The target is a heavy metal-associated domain-containing protein from Microbacterium.

Target sequence: MTALRTQRRPNEAMKVEAMKGEAMNEQSYAVEGMTCAHCAGAVDREVRRIEGVADVRVDVAAGIVTVSSASAIADADVVAAVDDAGYTVVSGR

Starting binder sequence: PPPRMSHELRVAMRRRLRDARRNPRLFVDVLFDNLEAVRAYVDEEDRRAFDLLDELEDLYRRAKYTDDEEIARIYIDEARGVFNDLLERLA

Predicted starting complex, target first:
Amino acid sequence: MTALRTQRRPNEAMKVEAMKGEAMNEQSYAVEGMTCAHCAGAVDREVRRIEGVADVRVDVAAGIVTVSSASAIADADVVAAVDDAGYTVVSGR
Amino acid sequence: PPPRMSHELRVAMRRRLRDARRNPRLFVDVLFDNLEAVRAYVDEEDRRAFDLLDELEDLYRRAKYTDDEEIARIYIDEARGVFNDLLERLA
């Protein structure tokens, strides 16, 4: 009854479409000055404008932006997008 | 209906506020100029945009009249964020 069913994992439905067809690149950047949800919104919107970006996650508490894509995104493009949002990628991270 | 703000203009305004963020007196002047400029893009019937403008006016006064620079920085950081939300609504 309580046998472990390796076939059914609750988390699988949440990730299957995103991971089924392809290995996604994830690239993370520290961003100075993201102190509230409003800041996260601007950064999210500008980074999503980059060609090839599939998803963006912003962790305001950590000051980290994570970019998901099928192919690697040039760091310079992310730096420019964050600058367009009015913030700055921290150099040397 | 009012015109839409171009992406180029929104970027320019965000950068001006960022560049002023460490000088409270400069920041409030830049914020004031930005608020004056954006009014041409606000639809008179857009209640959400006016709520954001009211919030920005309050943050402007708080940043302008506080004697404590650390407290002013808090208001400045919040004002930058709220202004970004207003810009996206005017896009």

All structures and binding outcomes here are computed predictions, not experimental measurements.

Problem: The starting binder is the first reference. Its Asp19 has no steady target contact, while its Asp85 hydrogen-bonds to and packs against target His38. What do the replacements D19E and D85E do?

Solution: Predicted affinity is about the same, so the reference stays. Glu19 remains off the interface and Glu85 keeps the His38 contacts, suggesting that either length of acid suits this spot.

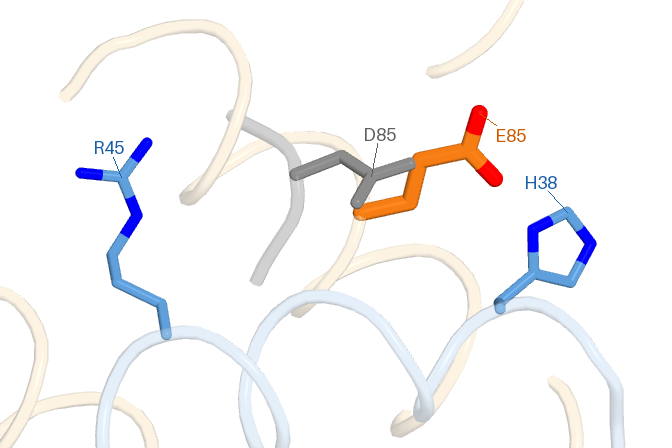
D85E near target His38 and Arg45, with the old side chain gray, the new one orange and target residues blue. Throughout, dashed lines are the polar contacts of just the one model drawn; the discussion ignores those that don't recur across predictions.

Problem: Binder Val11, in helix 1, rests against target Asp84. How does V11I fare?

Solution: The replacement is predicted to be harmless, without improving on the reference, which stays. Ile11 makes the same contact, and its extra carbon apparently adds nothing.

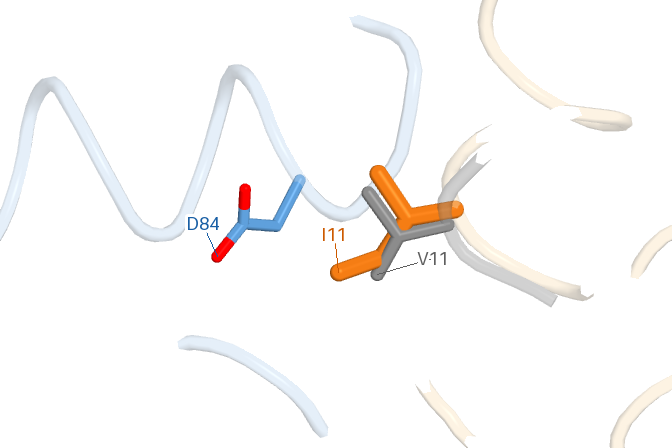
V11I beside target Asp84.

Problem: Binder Leu9, also in helix 1, makes no steady target contact. What follows from L9E?

Solution: Predicted affinity rises, and this candidate becomes the reference. Glu9 makes no steady contact either. Binder Glu88 is no longer close to the like charge of target Glu46, but any benefit appears indirect.

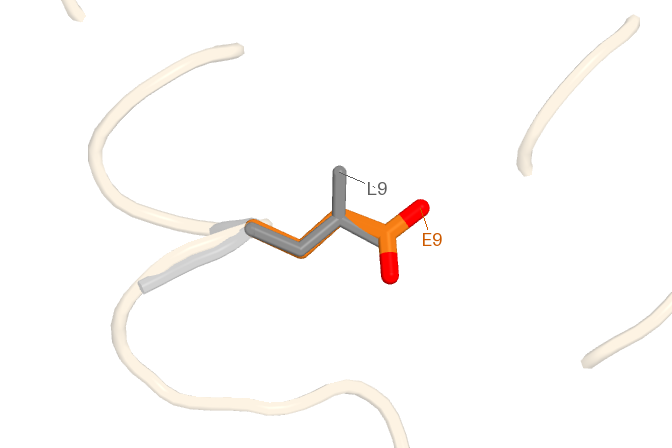
L9E, with no target residue close enough to draw.

Problem: Binder His7 hydrogen-bonds to and packs against target Glu46 and Arg49, and Glu9 lies off the interface. Binder Arg80, in helix 4, bonds to the backbone of target Gly86 and leans on Tyr87. What about H7Y, E9A and R80M?

Solution: The candidate scores far below the reference and yields no reliable bound structure. Lost polar contacts at 7 or 80 could matter, as could losing Glu9, but the effects cannot be separated.

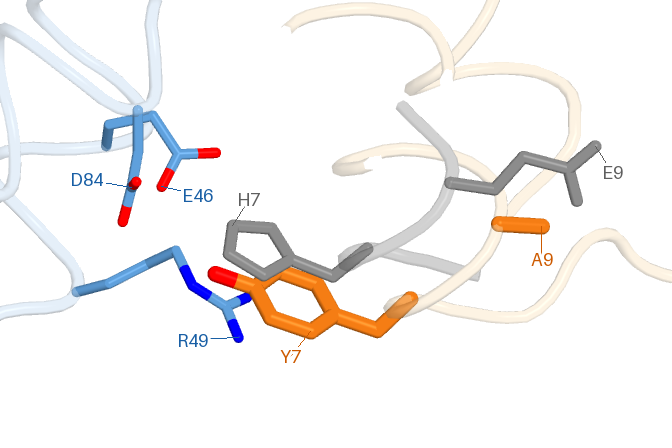
H7Y and E9A, with target Glu46, Arg49 and Asp84.

Problem: Binder His7 contacts target Glu46 and Arg49, while binder Asn84 touches target Ala42 and hydrogen-bonds to Tyr87. How do H7R and N84Y compare?

Solution: The pair is expected to enhance affinity and is carried forward. Arg7 forms salt bridges with target Glu46 and Asp84, despite lying against the positive Arg49. Tyr84 covers target Ala42, Gly86 and Tyr87 and bonds to the Gly86 backbone. Both charge pairing and broader packing may contribute.

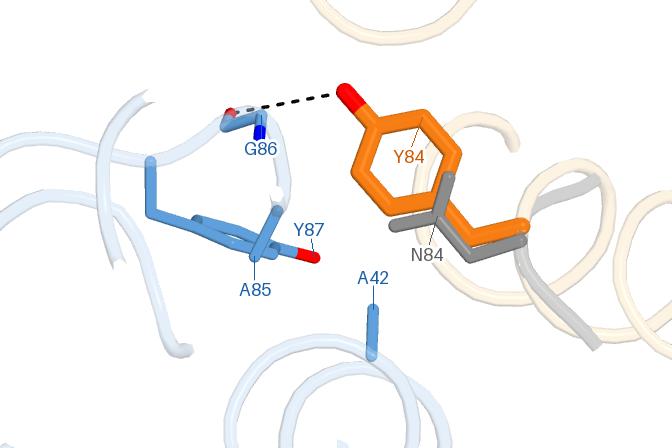
N84Y among target Ala42, Ala85, Gly86 and Tyr87.

Problem: Binder Asp77, in helix 4, touches and hydrogen-bonds to target Thr35. What is the effect of D77Y?

Solution: It is predicted to diminish binding and is set aside. Tyr77 still touches Thr35 but loses the hydrogen bond. With the surrounding residues as they are, the ring seems to find nothing that compensates.

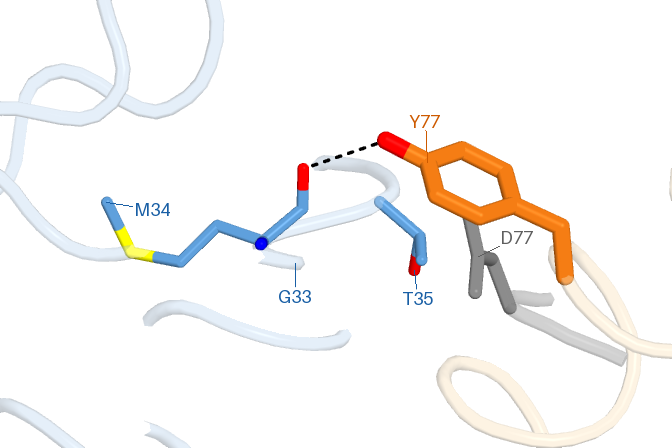
D77Y near target Gly33, Met34 and Thr35.

Problem: Binder Val11 rests on target Asp84, and binder Asp85 bonds to target His38. What happens with V11K and D85Y?

Solution: Predicted affinity falls sharply, and no dependable binding arrangement emerges. Lysine might seem a natural partner for Asp84, but it would join an already arginine-rich helix, while tyrosine removes the acid facing His38. Either could be responsible.

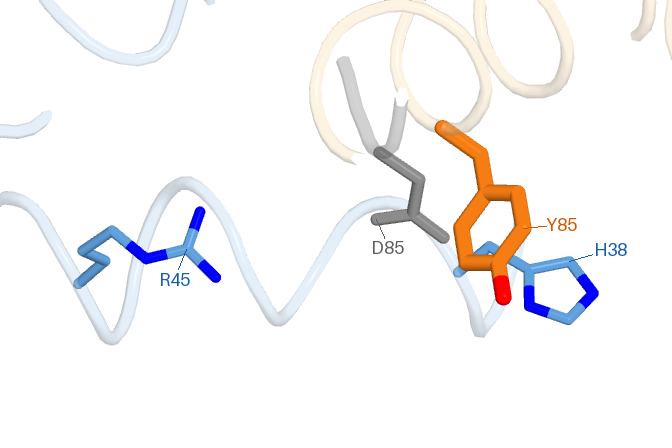
D85Y near target His38 and Arg45.

Problem: In binder helix 4, Arg80 contacts target Gly86 and Tyr87, Val82 touches target His38, and Glu88 forms a salt bridge with target Arg45. How do R80F, V82A and E88A fare?

Solution: Together they are predicted to be very harmful, leaving the binder's placement uncertain. Removing a hydrogen-bond donor, some nonpolar bulk and a charge partner at once may be too much for this helix.

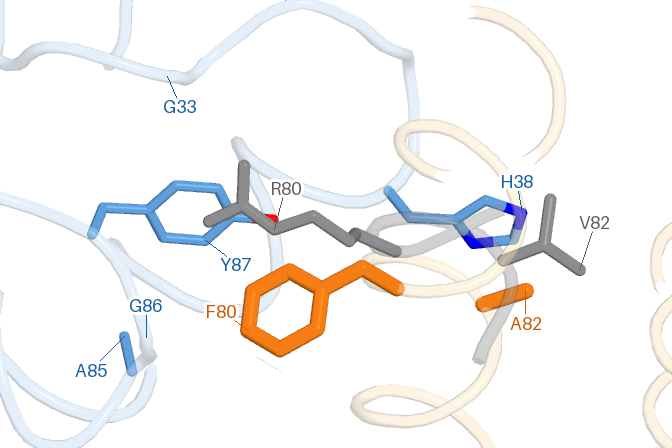
R80F and V82A, with target Gly33, His38, Gly86 and Tyr87.

Problem: Binder Arg80 bonds to the backbone of target Gly86 and packs against Tyr87. What does R80I do alone?

Solution: The candidate scores far below the reference. Ile80 makes no steady target contact, and binder Asp77 loses its bond to target Thr35. In this setting, the shorter side chain apparently cannot reach the loop that arginine holds.

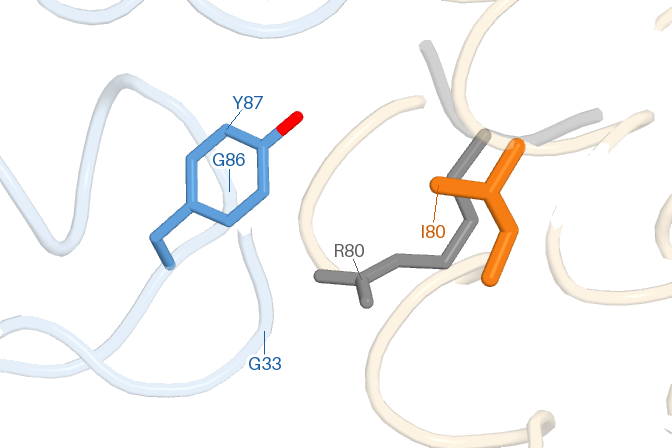
R80I near target Gly33, Gly86 and Tyr87.

Problem: Binder Gly81 grazes target Cys36, His38, Cys39 and Tyr87, and binder Asp85 bonds to His38. What comes of G81H and D85Y?

Solution: They are expected to reduce affinity greatly. His81 presses against both cysteines, and Tyr85 touches His38 without hydrogen bonding. Binder Arg21 and Arg22 lose their salt bridges to target Glu32. Bulk at 81 may displace the binder, though D85Y is now common to two poorly scoring candidates.

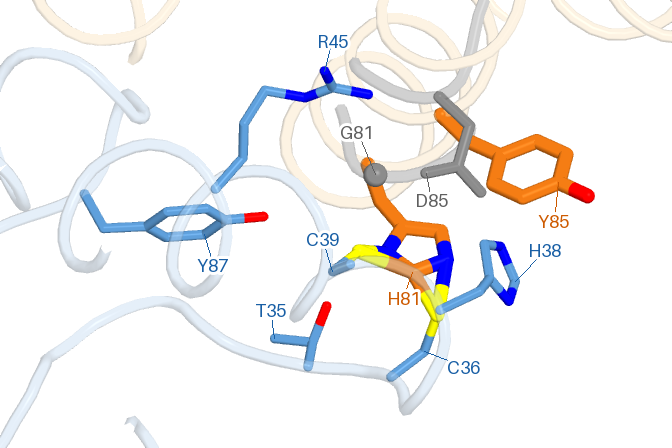
G81H and D85Y, with target Cys36, His38, Cys39 and Tyr87.

Problem: Binder Arg15, in helix 1, forms salt bridges with target Asp83 and Asp84. How does R15E compare?

Solution: Predicted affinity falls steeply, with no trustworthy model of the complex. Reversing the charge probably turns attraction to these aspartates into repulsion.

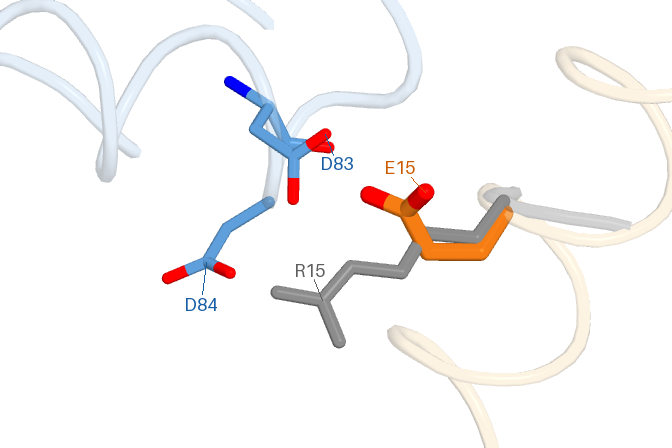
R15E near target Asp83 and Asp84, with the candidate laid onto the earlier design's pose.

Problem: Binder Arg10, in helix 1, has no steady target contact. What about R10A?

Solution: It is predicted to be harmful. Ala10 is also out of contact, and binder Arg80 stops packing against target Tyr87. Less positive charge near an acidic surface could matter, but the contacts offer no clear explanation.

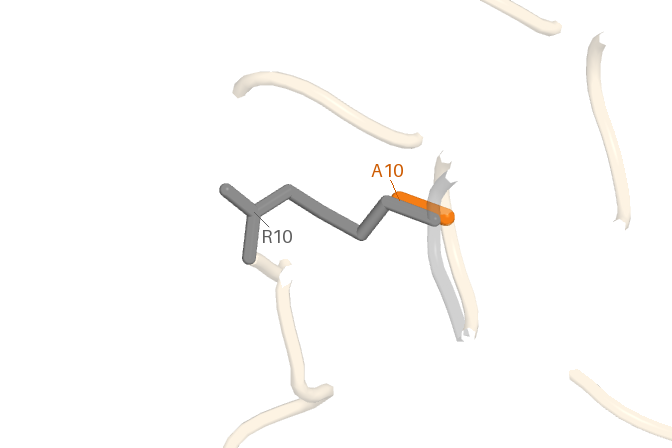
R10A, with no target residue within drawing range.

Problem: Binder Val11 touches target Asp84, Arg15 pairs with target Asp83 and Asp84, and Arg22, in a binder loop, pairs with target Glu32. What do V11A, R15N and R22S do?

Solution: The candidate lands far below the reference in predicted binding and has no convincing docked position. Removing positive partners for the target's acids is a likely cause, consistent with R15E, although no replacement is isolated.

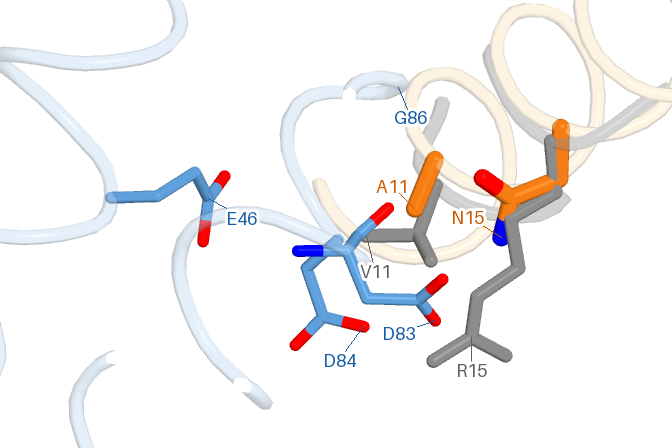
R15N and V11A, with target Glu46, Asp83, Asp84 and Gly86.

Problem: Binder Phe50, in helix 3, lies off the interface, and Glu78 grazes target Cys36. Binder Tyr84 covers target Ala42, Gly86 and Tyr87 and bonds to the Gly86 backbone. How do F50L, E78D and Y84F fare?

Solution: Predicted affinity falls. Leu50 and Asp78 change little in contacts, while Phe84 keeps Gly86 and Tyr87 but loses Ala42 and the hydrogen bond. The tyrosine hydroxyl may matter, though Leu50 could also disturb the fold.

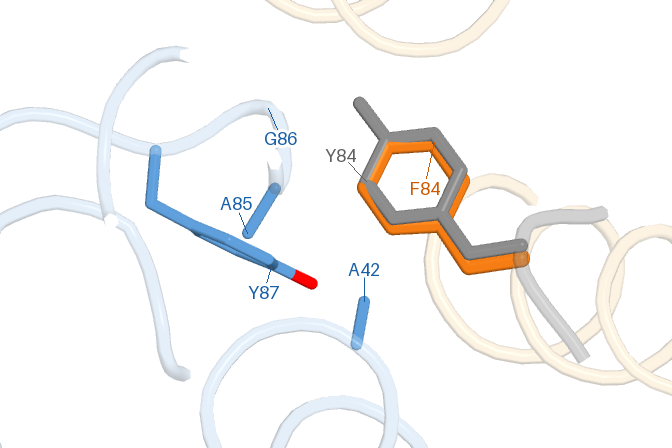
Y84F among target Ala42, Ala85, Gly86 and Tyr87.

Problem: Binder Leu26, in helix 2, has no steady target contact. Binder Asp77 bonds to target Thr35, and Arg80 contacts target Gly86 and Tyr87. What results from L26A, D77Y and R80I?

Solution: The combination is predicted to boost binding and becomes the reference, although D77Y and R80I each score poorly alone. Tyr77 now hydrogen-bonds to target Glu32, packs against Glu32, Gly33 and Tyr87, and bonds to Tyr87 through its backbone. Ile80 reaches Gly86 and Tyr87. Binder Gly81 gains a backbone bond to Tyr87, and Tyr84 shifts its hydrogen bond to target Glu46.

Perhaps isoleucine frees room for the ring, which lets the helix settle closer. Ala26 makes no steady contact but could assist that adjustment.

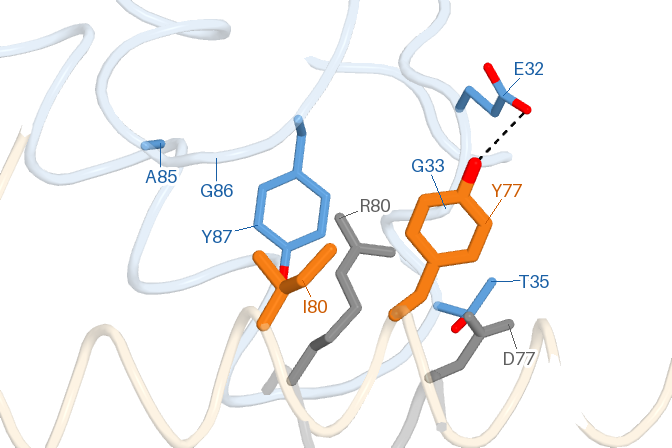
D77Y and R80I, with target Glu32, Gly33, Gly86 and Tyr87.

Problem: Binder Glu55, in helix 3, grazes target His38. Binder Tyr77 holds target Glu32, Gly33 and Tyr87, while Ile80 rests on Gly86 and Tyr87. What about E55L, Y77D and I80R?

Solution: They are expected to reduce affinity substantially. Leu55 has no steady contact and Asp77 only brushes the target. Arg80 bonds to the backbones of target Gly33 and Gly86, but binder Gly81 loses its bond to Tyr87. The original pair seems a poor substitute here, though E55L may contribute.

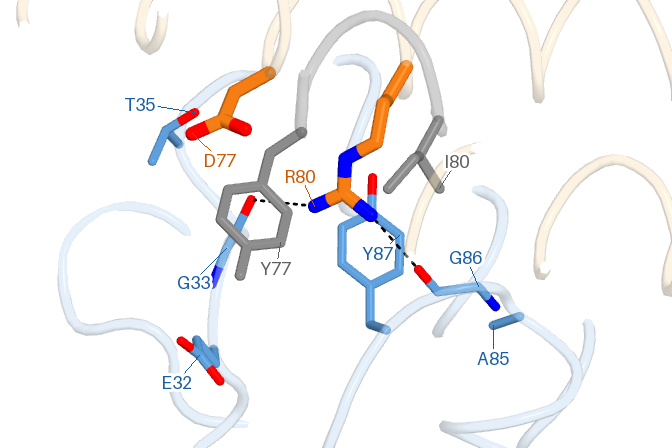
Y77D and I80R, with target Glu32, Gly33, Gly86 and Tyr87.

Problem: Binder Ile71, in helix 4, lies off the interface, while Tyr77 contacts target Glu32, Gly33 and Tyr87. How do I71A and Y77D compare?

Solution: The candidate scores far below the reference. Ala71 stays out of contact, and Asp77 merely grazes target Thr35 and Cys36. Binder Ile80 leaves target Gly86, and the salt bridges to target Glu32 disappear. This fits Ile80 depending on Tyr77, although I71A could also loosen the fold.

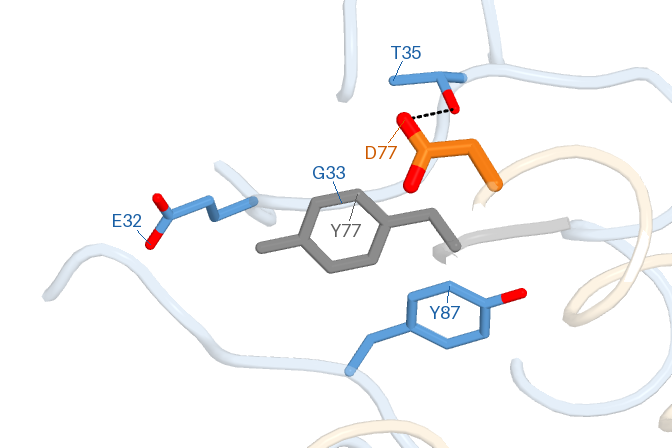
Y77D near target Glu32, Gly33, Thr35 and Tyr87.

Problem: Binder Ala63, in helix 3, makes no steady target contact. What does A63I do?

Solution: It is predicted to diminish binding severely. Ile63 is likewise off the interface, yet binder Tyr77 loses its hold on target Tyr87 and its packing against Glu32. The bulkier side chain may shift the binder's helices.

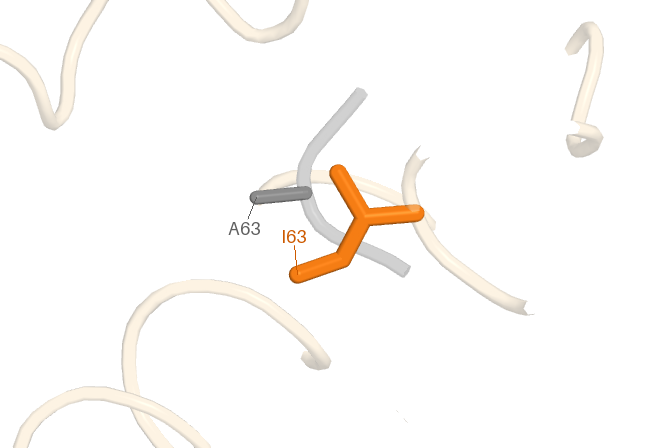
A63I, with no target residue near enough to show.

Problem: Binder Arg22 pairs with target Glu32, Tyr60 in helix 3 lies off the interface, and Glu78 packs against target Cys36. What follows from R22Y, Y60R and E78Q?

Solution: Predicted affinity falls a long way. Tyr22 only brushes Glu32, Arg60 has no steady contact, and Gln78 grazes target Thr35. Binder Tyr77 also slips off target Tyr87. The lost salt bridge and altered internal packing are both plausible causes.

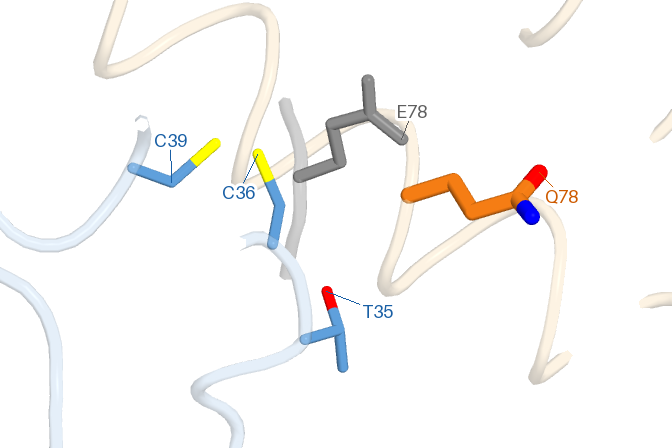
E78Q near target Thr35, Cys36 and Cys39.

The best design is therefore the reference carrying H7R, L9E, L26A, D77Y, R80I and N84Y, which scores far above the start and has a confidently predicted interface.

Final binder sequence: PPPRMSREERVAMRRRLRDARRNPRAFVDVLFDNLEAVRAYVDEEDRRAFDLLDELEDLYRRAKYTDDEEIARIYIYEAIGVFYDLLERLA

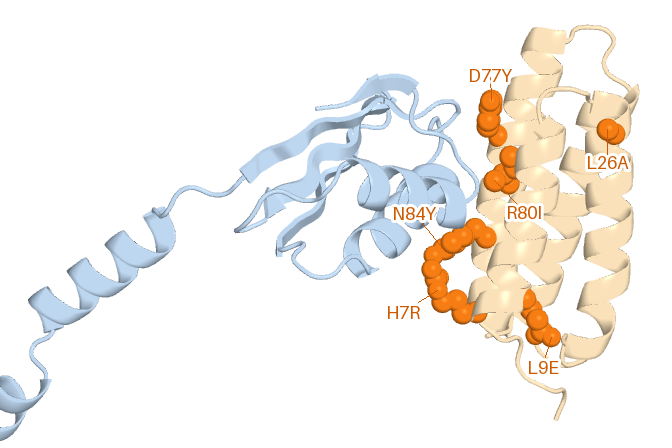
The final complex, with the target pale blue, the binder pale orange and side chains that differ from the start as orange spheres.

The predictions favor a binder that meets the target's acids with positive charge. Arginines at binder positions 7, 14, 15 and 18 face target Glu46, Asp83 and Asp84, while those at 21 and 22 reach Glu32. The clearest evidence is at 15, where an acid should be avoided. Position 11 accepts valine or isoleucine.

On helix 4, they favor Tyr77 and Ile80 together against the target loops around Glu32 and Tyr87, with glycine at 81, where the backbone approaches closely. Tyrosine at 84 supplies both packing and a hydrogen bond. Valine at 82 and an acid at 85 face target His38, and glutamate at 88 faces Arg45, though the need for these rests on combined replacements.

The predictions argue against introducing Tyr77 or Ile80 alone and, less certainly, against bulky rings at 81 and 85. Positions away from the interface also need care: they favor keeping Glu9, Arg10 and the small Ala63, none of which steadily touches the target.